User: The target is the MEMO1 family protein tag-253 from Rhabditida, an identity inferred from a C. elegans ortholog.

Target sequence, possibly a single domain: SSSRQTNYGKIFAKYVADPRNLFVISSDFCHWGKRFHFTPYEHNTGIPIHEQIAALDKQGMEAISCLEPGAFNEYLKKTQNTICGRNPISVMLQAAEHFRQMNNHSAELRFLRYSQSNQCRSLSDSSVSYAAGALFINPRH

Starting nanobody, numbered sequentially rather than by an antibody scheme: QVQLQESGGGLVQPGGSLRLSCAASGTFADLDFAGWYRQAPGKERELVASILGEDNINYAESVEGRFTISRDNVKNTLYLQMNSLKPEDTAMYYCRDIATKSWGQGTQVTVSS

Computed backbone of the complex, before any changes:
């Protein structure tokens, strides 16, 4: 929706204004619902569907934050999460790995925002998740 | 391996307050996506409150306005401030790290005159 695009725009603008060692990323994460042919969830846990979607997405964010392209690949194979930006994310991870190995710099990726278009509570609901993060690159000693 | 330890439960009178704490330790224990759940005798476990990242905070309708979830990222501790307690809030309260699906052992809250 327009509100989530505006929200990510605010986050992006805030970090782009710092030109030193910042690269901003954003992506759609889970597309959950029958219309997307992706409705995994655990029954009888007392945990709402939207929180289960959040758990799935958080595990993805953690796999990306370790900055190892293999970890994200394995996450996608295991979960089949419907992350729209998986290809650009994989390219960014490959670039970060090469940069880290060839330069005397450290890299850190932090996800700063996470939201869902709505809170799914039943199999008749659907949602799209969003996350925005920043890649910080700093000189080492 | 995330280890979660709840504390702060006890016996209070209706209208009273309690503050629950959940300390996390172990590898990658950050409680960034975490929540409080409760289970009364004979009932299913239910969500009380959760934090899903920086600005996604959720409350059950039955506790909204009375309970406040918060997190201290330095201490790696999740809190639940419970005000205006009612007998129907009586339950075992559990902390959960959502990403690892880990549960604490629980802390009992009993609201009775």
């Amino acid at each position: 929706s327009s509100s989530r695009q505006t929200n990510y725009g605010k986050i992006f603008a805030k970090y782009v204004a710092d030109p030193r060692n910042l690269f901003v990323i954003s992506s759609d994460f889970c597309h959950w619902g029958k219309r997307f042919h992706f409705t995994p969830y655990e029954h009888n846990t007392g945990i709402p569907i939207h929180e289960q979607i959040a758990a799935l997405d958080k595990q993805g964010m953690e796999a990306i934050s370790c900055l190892e392209p293999g970890a994200f690949n394995e996450y996608l194979k295991k979960t089949q999460n419907t992350i729209c930006g998986r290809n650009p994310i994989s390219v960014m991870l490959q670039a970060a790995e090469h940069f880290r190995q060839m330069n005397n710099h450290s890299a850190e990726l932090r996800f700063l925002r996470y939201s869902q278009s709505n809170q799914c509570r039943s199999l008749s609901d659907s949602s799209v998740s969003y996350a925005a993060g920043a890649l910080f690159i700093n000189p080492r000693h | 391996q995330v280890q979660l330890q709840e504390s702060g439960g006890g016996l209070v009178q209706p209208g009273g307050s309690l503050r629950l704490s959940c300390a996390a330790s172990g590898t990658f224990a950050d409680l960034d996506f975490a929540g409080w759940y409760r289970q009364a005798p004979g009932k299913e476990r239910e969500l009380v409150a959760s934090i899903l990242g920086e600005d996604n905070i959720n409350y059950a309708e039955s506790v909204e306005g009375r309970f406040t979830i918060s997190r201290d990222n330095v201490k790696n501790t999740l809190y639940l401030q419970m005000n205006s307690l009612k007998p129907e809030d009586t339950a075992m309260y559990y902390c959960r790290d959502i990403a690892t699906k880990s549960w604490g052992q629980g802390t009992q809250v009993t609201v009775s005159s």

Model: All structures and binding effects here come from computation, not measurement.

User: What happens with phenylalanine in place of the binder's Leu52, in CDR2?

Model: The variant is far less likely to bind than the starting design, by the model. Leucine rests against the target's Ala54, but with phenylalanine no reliable pose emerges, so the contacts cannot say why.

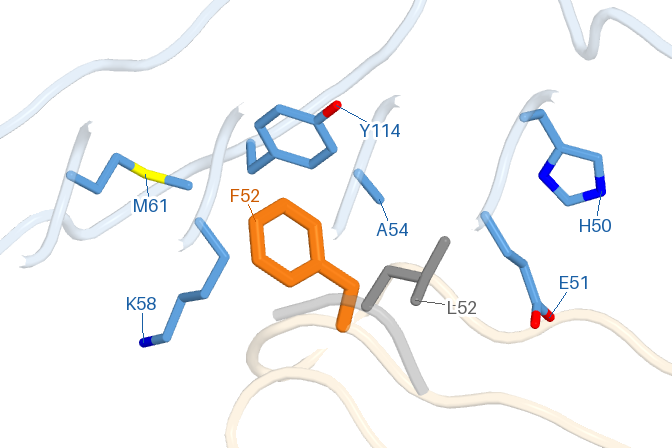
Phenylalanine in place of Leu52, overlaid on the earlier pose near Glu51, Ala54 and Tyr114, with the old side chain gray, the new orange and target residues blue. The close-ups each come from a single predicted structure, whose polar contacts are dashed; the text goes by what most predictions agree on, which may be fewer bonds.

User: And valine in place of Arg96, in CDR3?

Model: The model rates this more likely to bind, making it the best design so far. Arginine lay against the target's Ile47, while valine has no steady contact. The binder's Tyr37 loses its hydrogen bond to Glu51, but its Leu52 now touches the target's Tyr114, and its Asn56 hydrogen-bonds to that residue's backbone. Removing a long, charged side chain may let CDR2 settle closer.

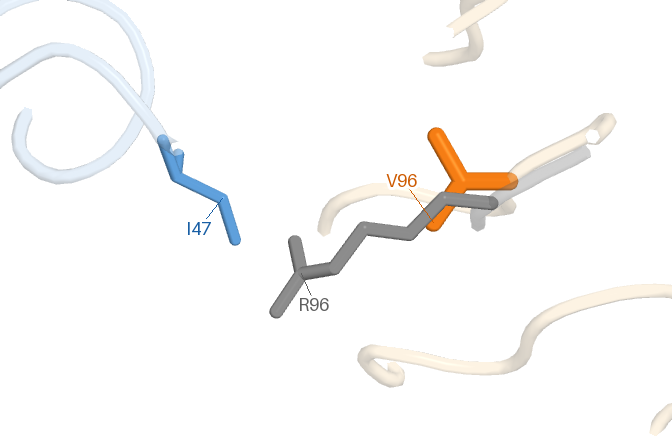
Valine in place of Arg96, with the target's Ile47.

User: What about serine in place of Phe33, in CDR1?

Model: Binding becomes far less likely, by the model, and no dependable pose is found. The ring sits against the target's Ala54, Lys58, Met61 and Tyr114, a largely nonpolar surface that small, polar serine probably cannot cover.

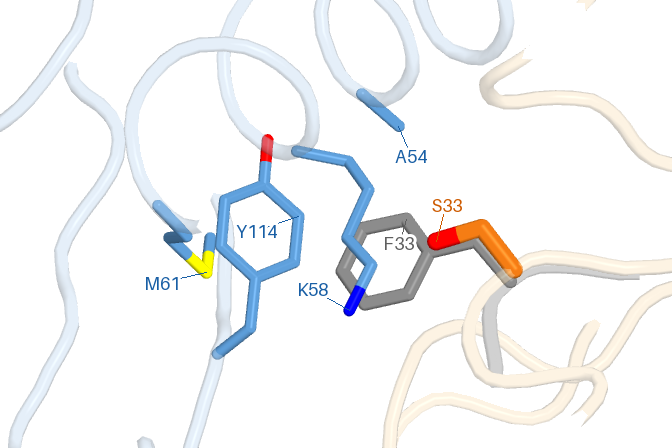
Serine in place of Phe33, overlaid on the earlier pose near Ala54, Lys58, Met61 and Tyr114.

User: Aspartate in place of Ser50, in CDR2?

Model: By the model, that is less likely to bind than the best design so far. Serine hydrogen-bonds to the target's Glu51, whereas aspartate presses a negative charge against it, and the two presumably repel. The binder's Tyr37 regains its bond to Glu51, but Asp32 stops nestling against the target's Lys58, and Ala99 loses its backbone hydrogen bond to Gln59.

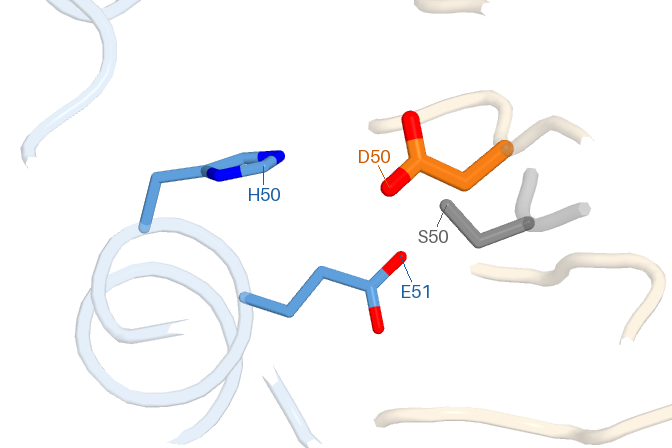
Aspartate in place of Ser50, with the target's His50 and Glu51.

User: How about glycine in place of Asn58, in CDR2, with histidine in place of Lys101, in CDR3?

Model: The pair is predicted to be far less likely to bind, with no trustworthy pose. Asn58 hydrogen-bonds to the target's Gln119, and Lys101 forms a salt bridge with Glu42. Glycine has no side chain and histidine is mostly uncharged, so either replacement could be responsible.

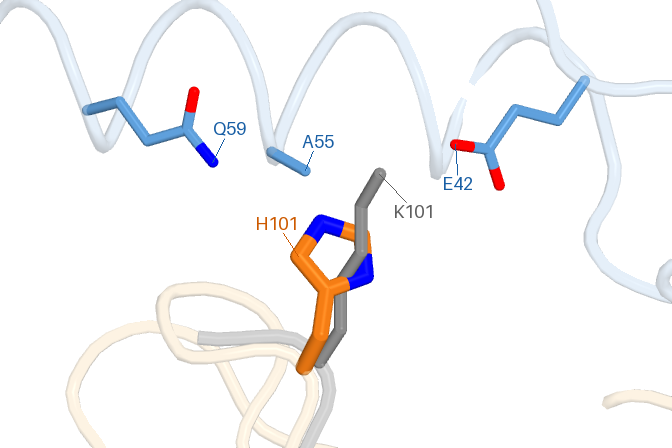
Histidine in place of Lys101, overlaid on the earlier pose near Glu42, Ala55 and Gln59.

User: Glutamate in place of Phe33, together with tyrosine in place of Asn58?

Model: The model finds this far less likely to bind and cannot place it with confidence. Glutamate would bring charge to the nonpolar patch around the target's Met61, and tyrosine may disrupt the hydrogen bond to Gln119. Their effects cannot be separated.

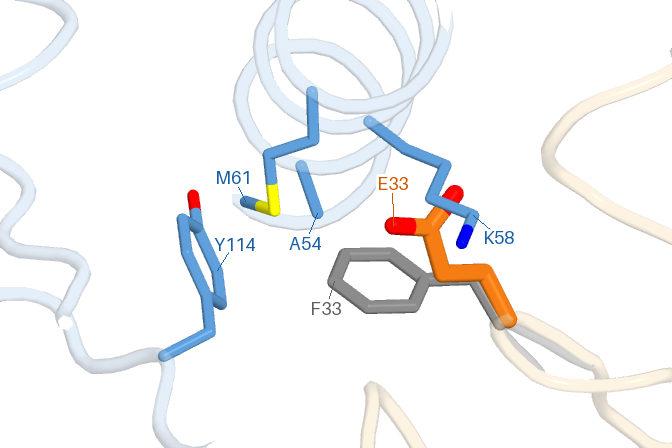
Glutamate in place of Phe33, overlaid on the earlier pose near Ala54, Lys58, Met61 and Tyr114.

User: And valine in place of Phe33?

Model: This variant is far less likely to bind, by the model, and also lacks a reliable pose. Being nonpolar is apparently not enough: spanning the target's Ala54, Lys58, Met61 and Tyr114 seems to take a larger side chain.

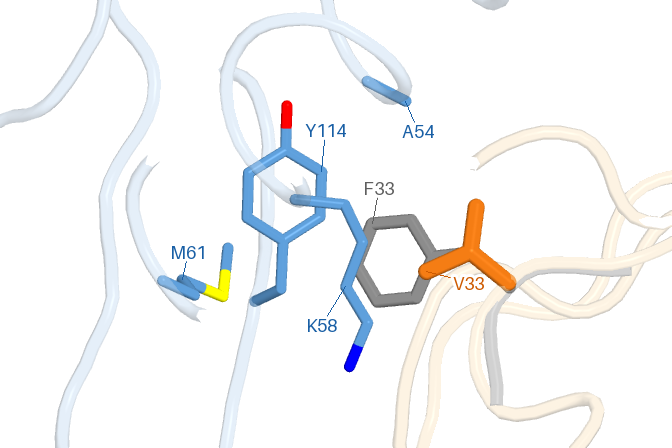
Valine in place of Phe33, overlaid on the earlier pose near Ala54, Lys58, Met61 and Tyr114.

User: What does phenylalanine in place of Gly53, in CDR2, do?

Model: It makes binding more likely, by the model, and becomes the best design so far. Glycine had no lasting contact, while the ring reaches the target's helical Lys58 and Met61 and the strand from Phe111 through Tyr114. Burying that surface seems to outweigh losing the salt bridge from the binder's Asp32 to Lys58 and the contact from its Leu52 to Ala54.

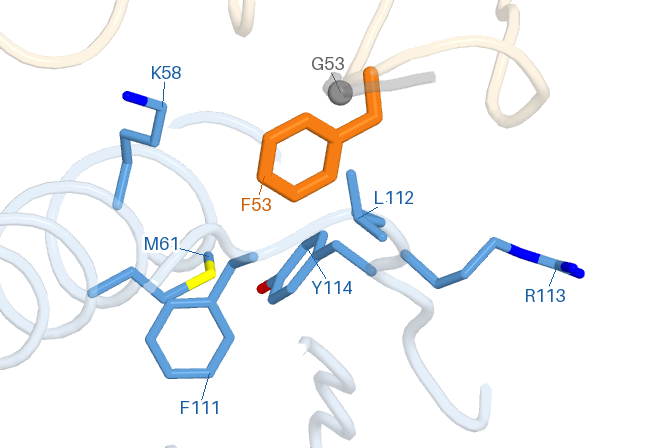
Phenylalanine in place of Gly53, with the target's Lys58, Met61 and Phe111 through Tyr114.

User: Now phenylalanine in place of Leu52, with asparagine in place of Asp55, both in CDR2?

Model: The model judges this more likely to bind, so both replacements join the best design so far. Leucine touched only the target's Tyr114; phenylalanine also meets Glu51 and Ala54. Residue 55 trades a salt bridge with the target's Arg113 for close contact with it and a hydrogen bond to the Tyr114 backbone, which an amide can donate. Neither replacement can be credited alone. Phe52 fared badly in the starting design, so its effect appears to depend on its surroundings, now including Val96, Phe53 and Asn55.

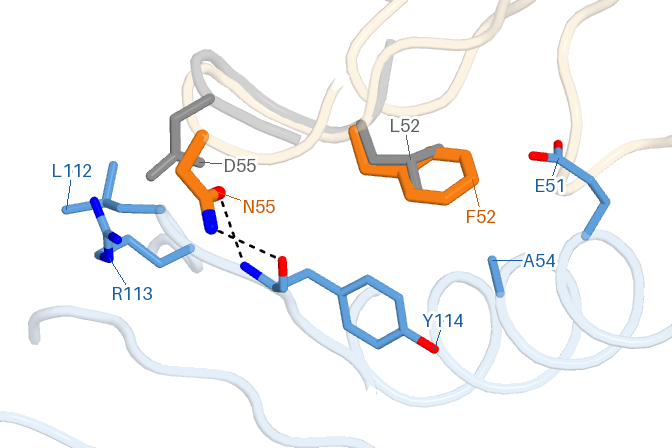
Phenylalanine in place of Leu52 and asparagine in place of Asp55, with the target's Glu51, Ala54, Arg113 and Tyr114.

User: Tyrosines in place of both Asp30 and Asp32, in CDR1?

Model: Predicted binding is far less likely, and no dependable pose remains. Asp30 forms a salt bridge with the target's Lys58, despite lying near the negative Glu62, while Asp32 only grazes Lys58. Lost charge or added bulk at either position could be the cause.

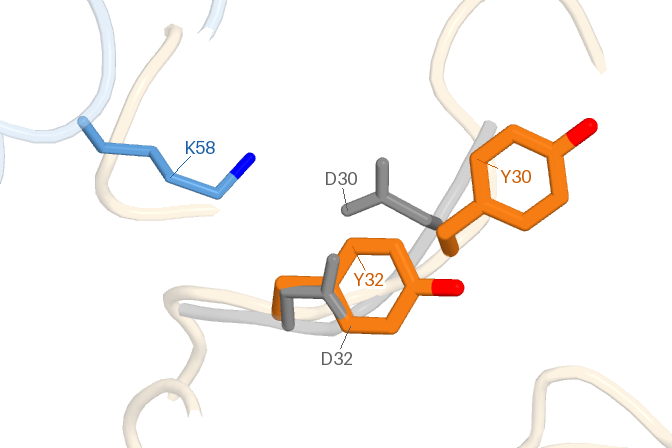
Tyrosines in place of Asp30 and Asp32, overlaid on the earlier pose near Lys58.

User: Leucine in place of Lys101?

Model: It is about as likely to bind, by the model, so lysine stays. The salt bridge to the target's Glu42 gives way to nonpolar contact with Ile47, and the binder's Tyr37 gains contact with Pro48. These may offset the loss, or the bridge may contribute little.

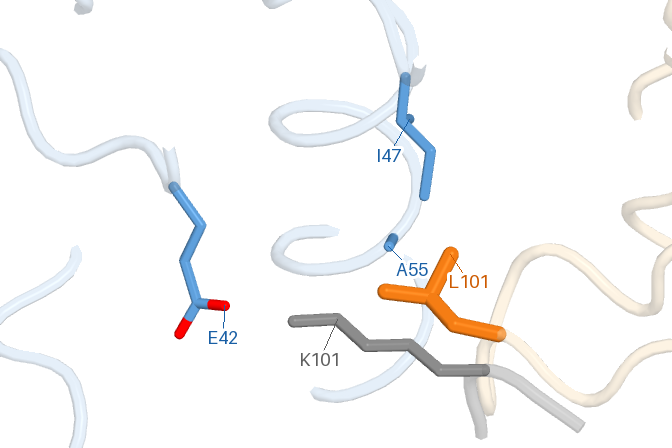
Leucine in place of Lys101, with the target's Glu42, Ile47 and Ala55.

User: And leucine in place of Phe53?

Model: The model sees about the same likelihood of binding, and phenylalanine is kept. Leucine lets go of the target's Lys58 and Met61 but still covers Phe111 through Tyr114, which may be what matters most. The binder's Asp32 also recovers its salt bridge to Lys58, and its Ile98 reaches Ala54.

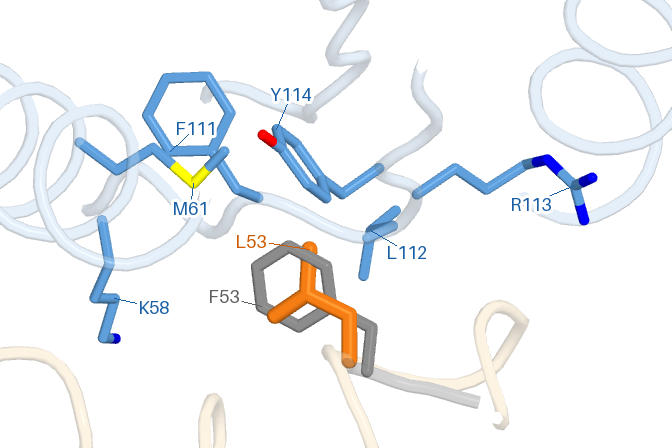
Leucine in place of Phe53, with the target's Lys58, Met61 and Phe111 through Tyr114.

User: Isoleucine in place of Ala99, in CDR3?

Model: That variant is less likely to bind, by the model. Both residues touch the target's Lys58, but isoleucine loses the backbone hydrogen bond to Gln59. The binder's Asp30 also loses its salt bridge to Lys58, though Tyr37 gains contact with Pro48. The branched side chain may crowd this stretch of helix.

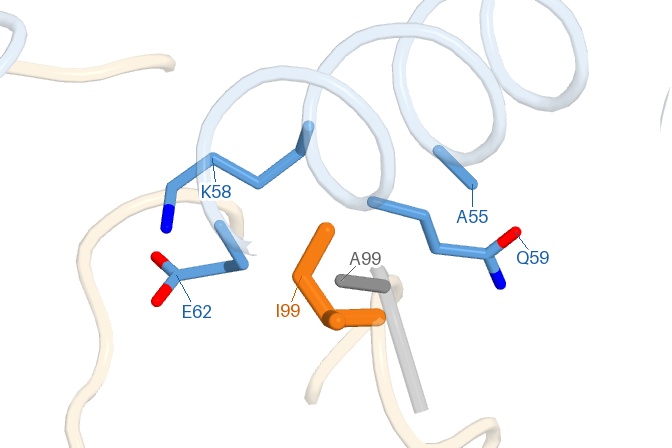
Isoleucine in place of Ala99, with the target's Ala55, Lys58, Gln59 and Glu62.

User: What about valine in place of Phe53?

Model: The model makes binding far less likely and settles on no reliable pose. Valine is shorter than leucine and branches near the backbone, so it may fail to reach the target's strand from Phe111 through Tyr114, or suit the loop poorly.

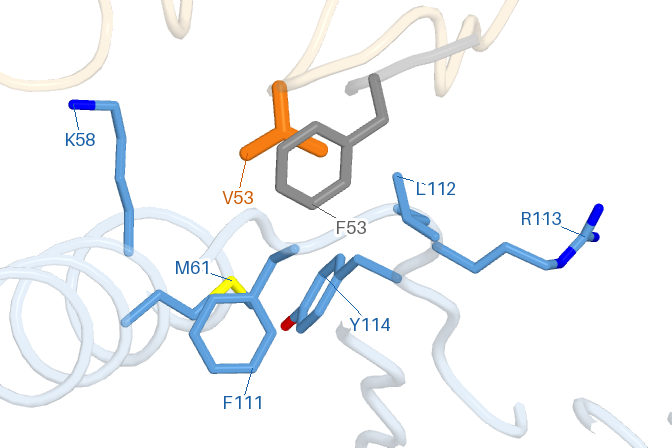
Valine in place of Phe53, overlaid on the earlier pose near Lys58, Met61 and Phe111 through Tyr114.

User: Alanine in place of Phe53?

Model: It is far less likely to bind, by the model, and its placement is uncertain. A methyl group probably leaves the ring's site on the target bare. Glycine did allow a pose in earlier designs, though, and the contacts do not explain that difference.

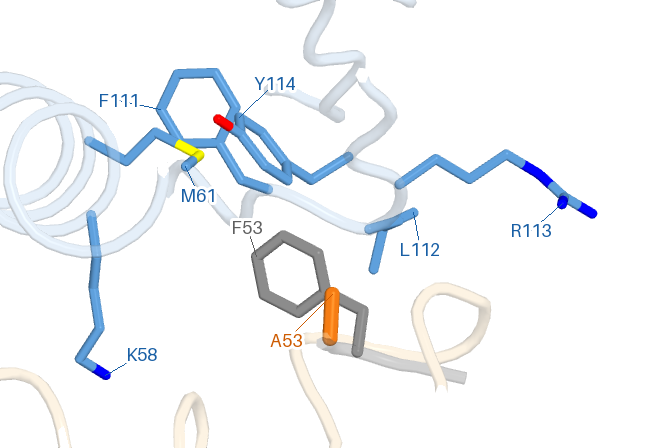
Alanine in place of Phe53, overlaid on the earlier pose near Lys58, Met61 and Phe111 through Tyr114.

User: Valine in place of Ile98, in CDR3?

Model: The predicted likelihood of binding is essentially unchanged, and isoleucine stays. Both lie against the target's Ala55, so the extra methyl group seems to add little.

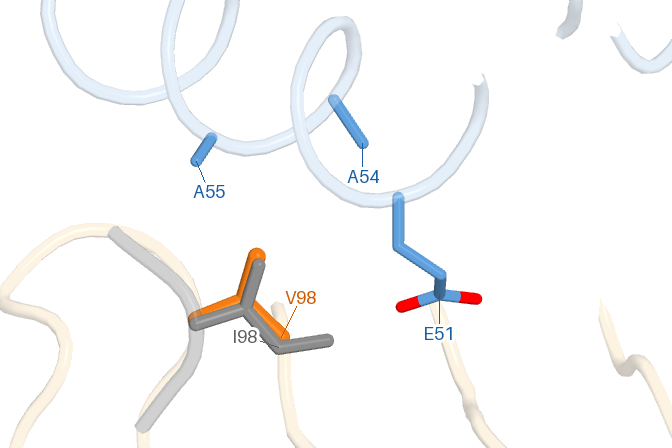
Valine in place of Ile98, with the target's Glu51, Ala54 and Ala55.

User: Which design is best overall?

Model: The one carrying Phe52, Phe53, Asn55 and Val96. By the model, it is far more likely to bind than the starting design, and its interface is predicted with confidence.

Final sequence: QVQLQESGGGLVQPGGSLRLSCAASGTFADLDFAGWYRQAPGKERELVASIFFENNINYAESVEGRFTISRDNVKNTLYLQMNSLKPEDTAMYYCVDIATKSWGQGTQVTVSS

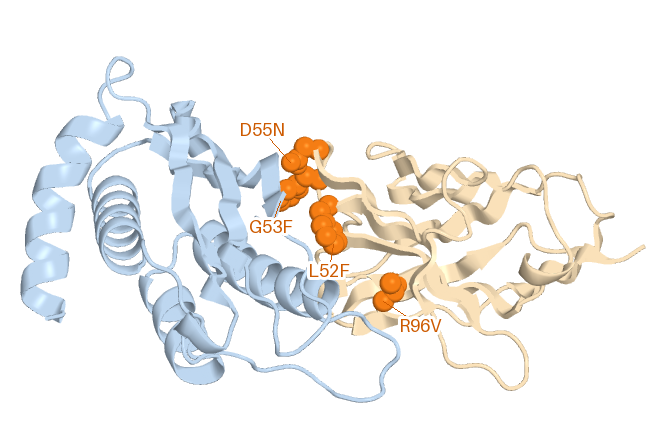
The whole final complex, with the target pale blue, the binder pale orange and side chains that differ from the start as orange spheres.

User: What does this target want from a binder?

Model: The predictions favor large nonpolar side chains over the target's Ala54, Lys58, Met61 and Phe111 through Tyr114: phenylalanine at binder position 33, and phenylalanine or leucine at 53. With Phe53 present, they favor Phe52 and Asn55 as a pair, and valine is preferred to arginine at 96.

Around that core, they favor keeping Ser50 facing the target's Glu51, a small Ala99 beside Gln59, and the CDR1 aspartates near Lys58. Asn58 is worth retaining for its bond to Gln119, though it is never replaced alone. Position 98 accepts isoleucine or valine, and 101 lysine or leucine. They argue against small side chains at 33 or 53, a negative charge at 50, extra bulk at 99, and paired tyrosines at 30 and 32.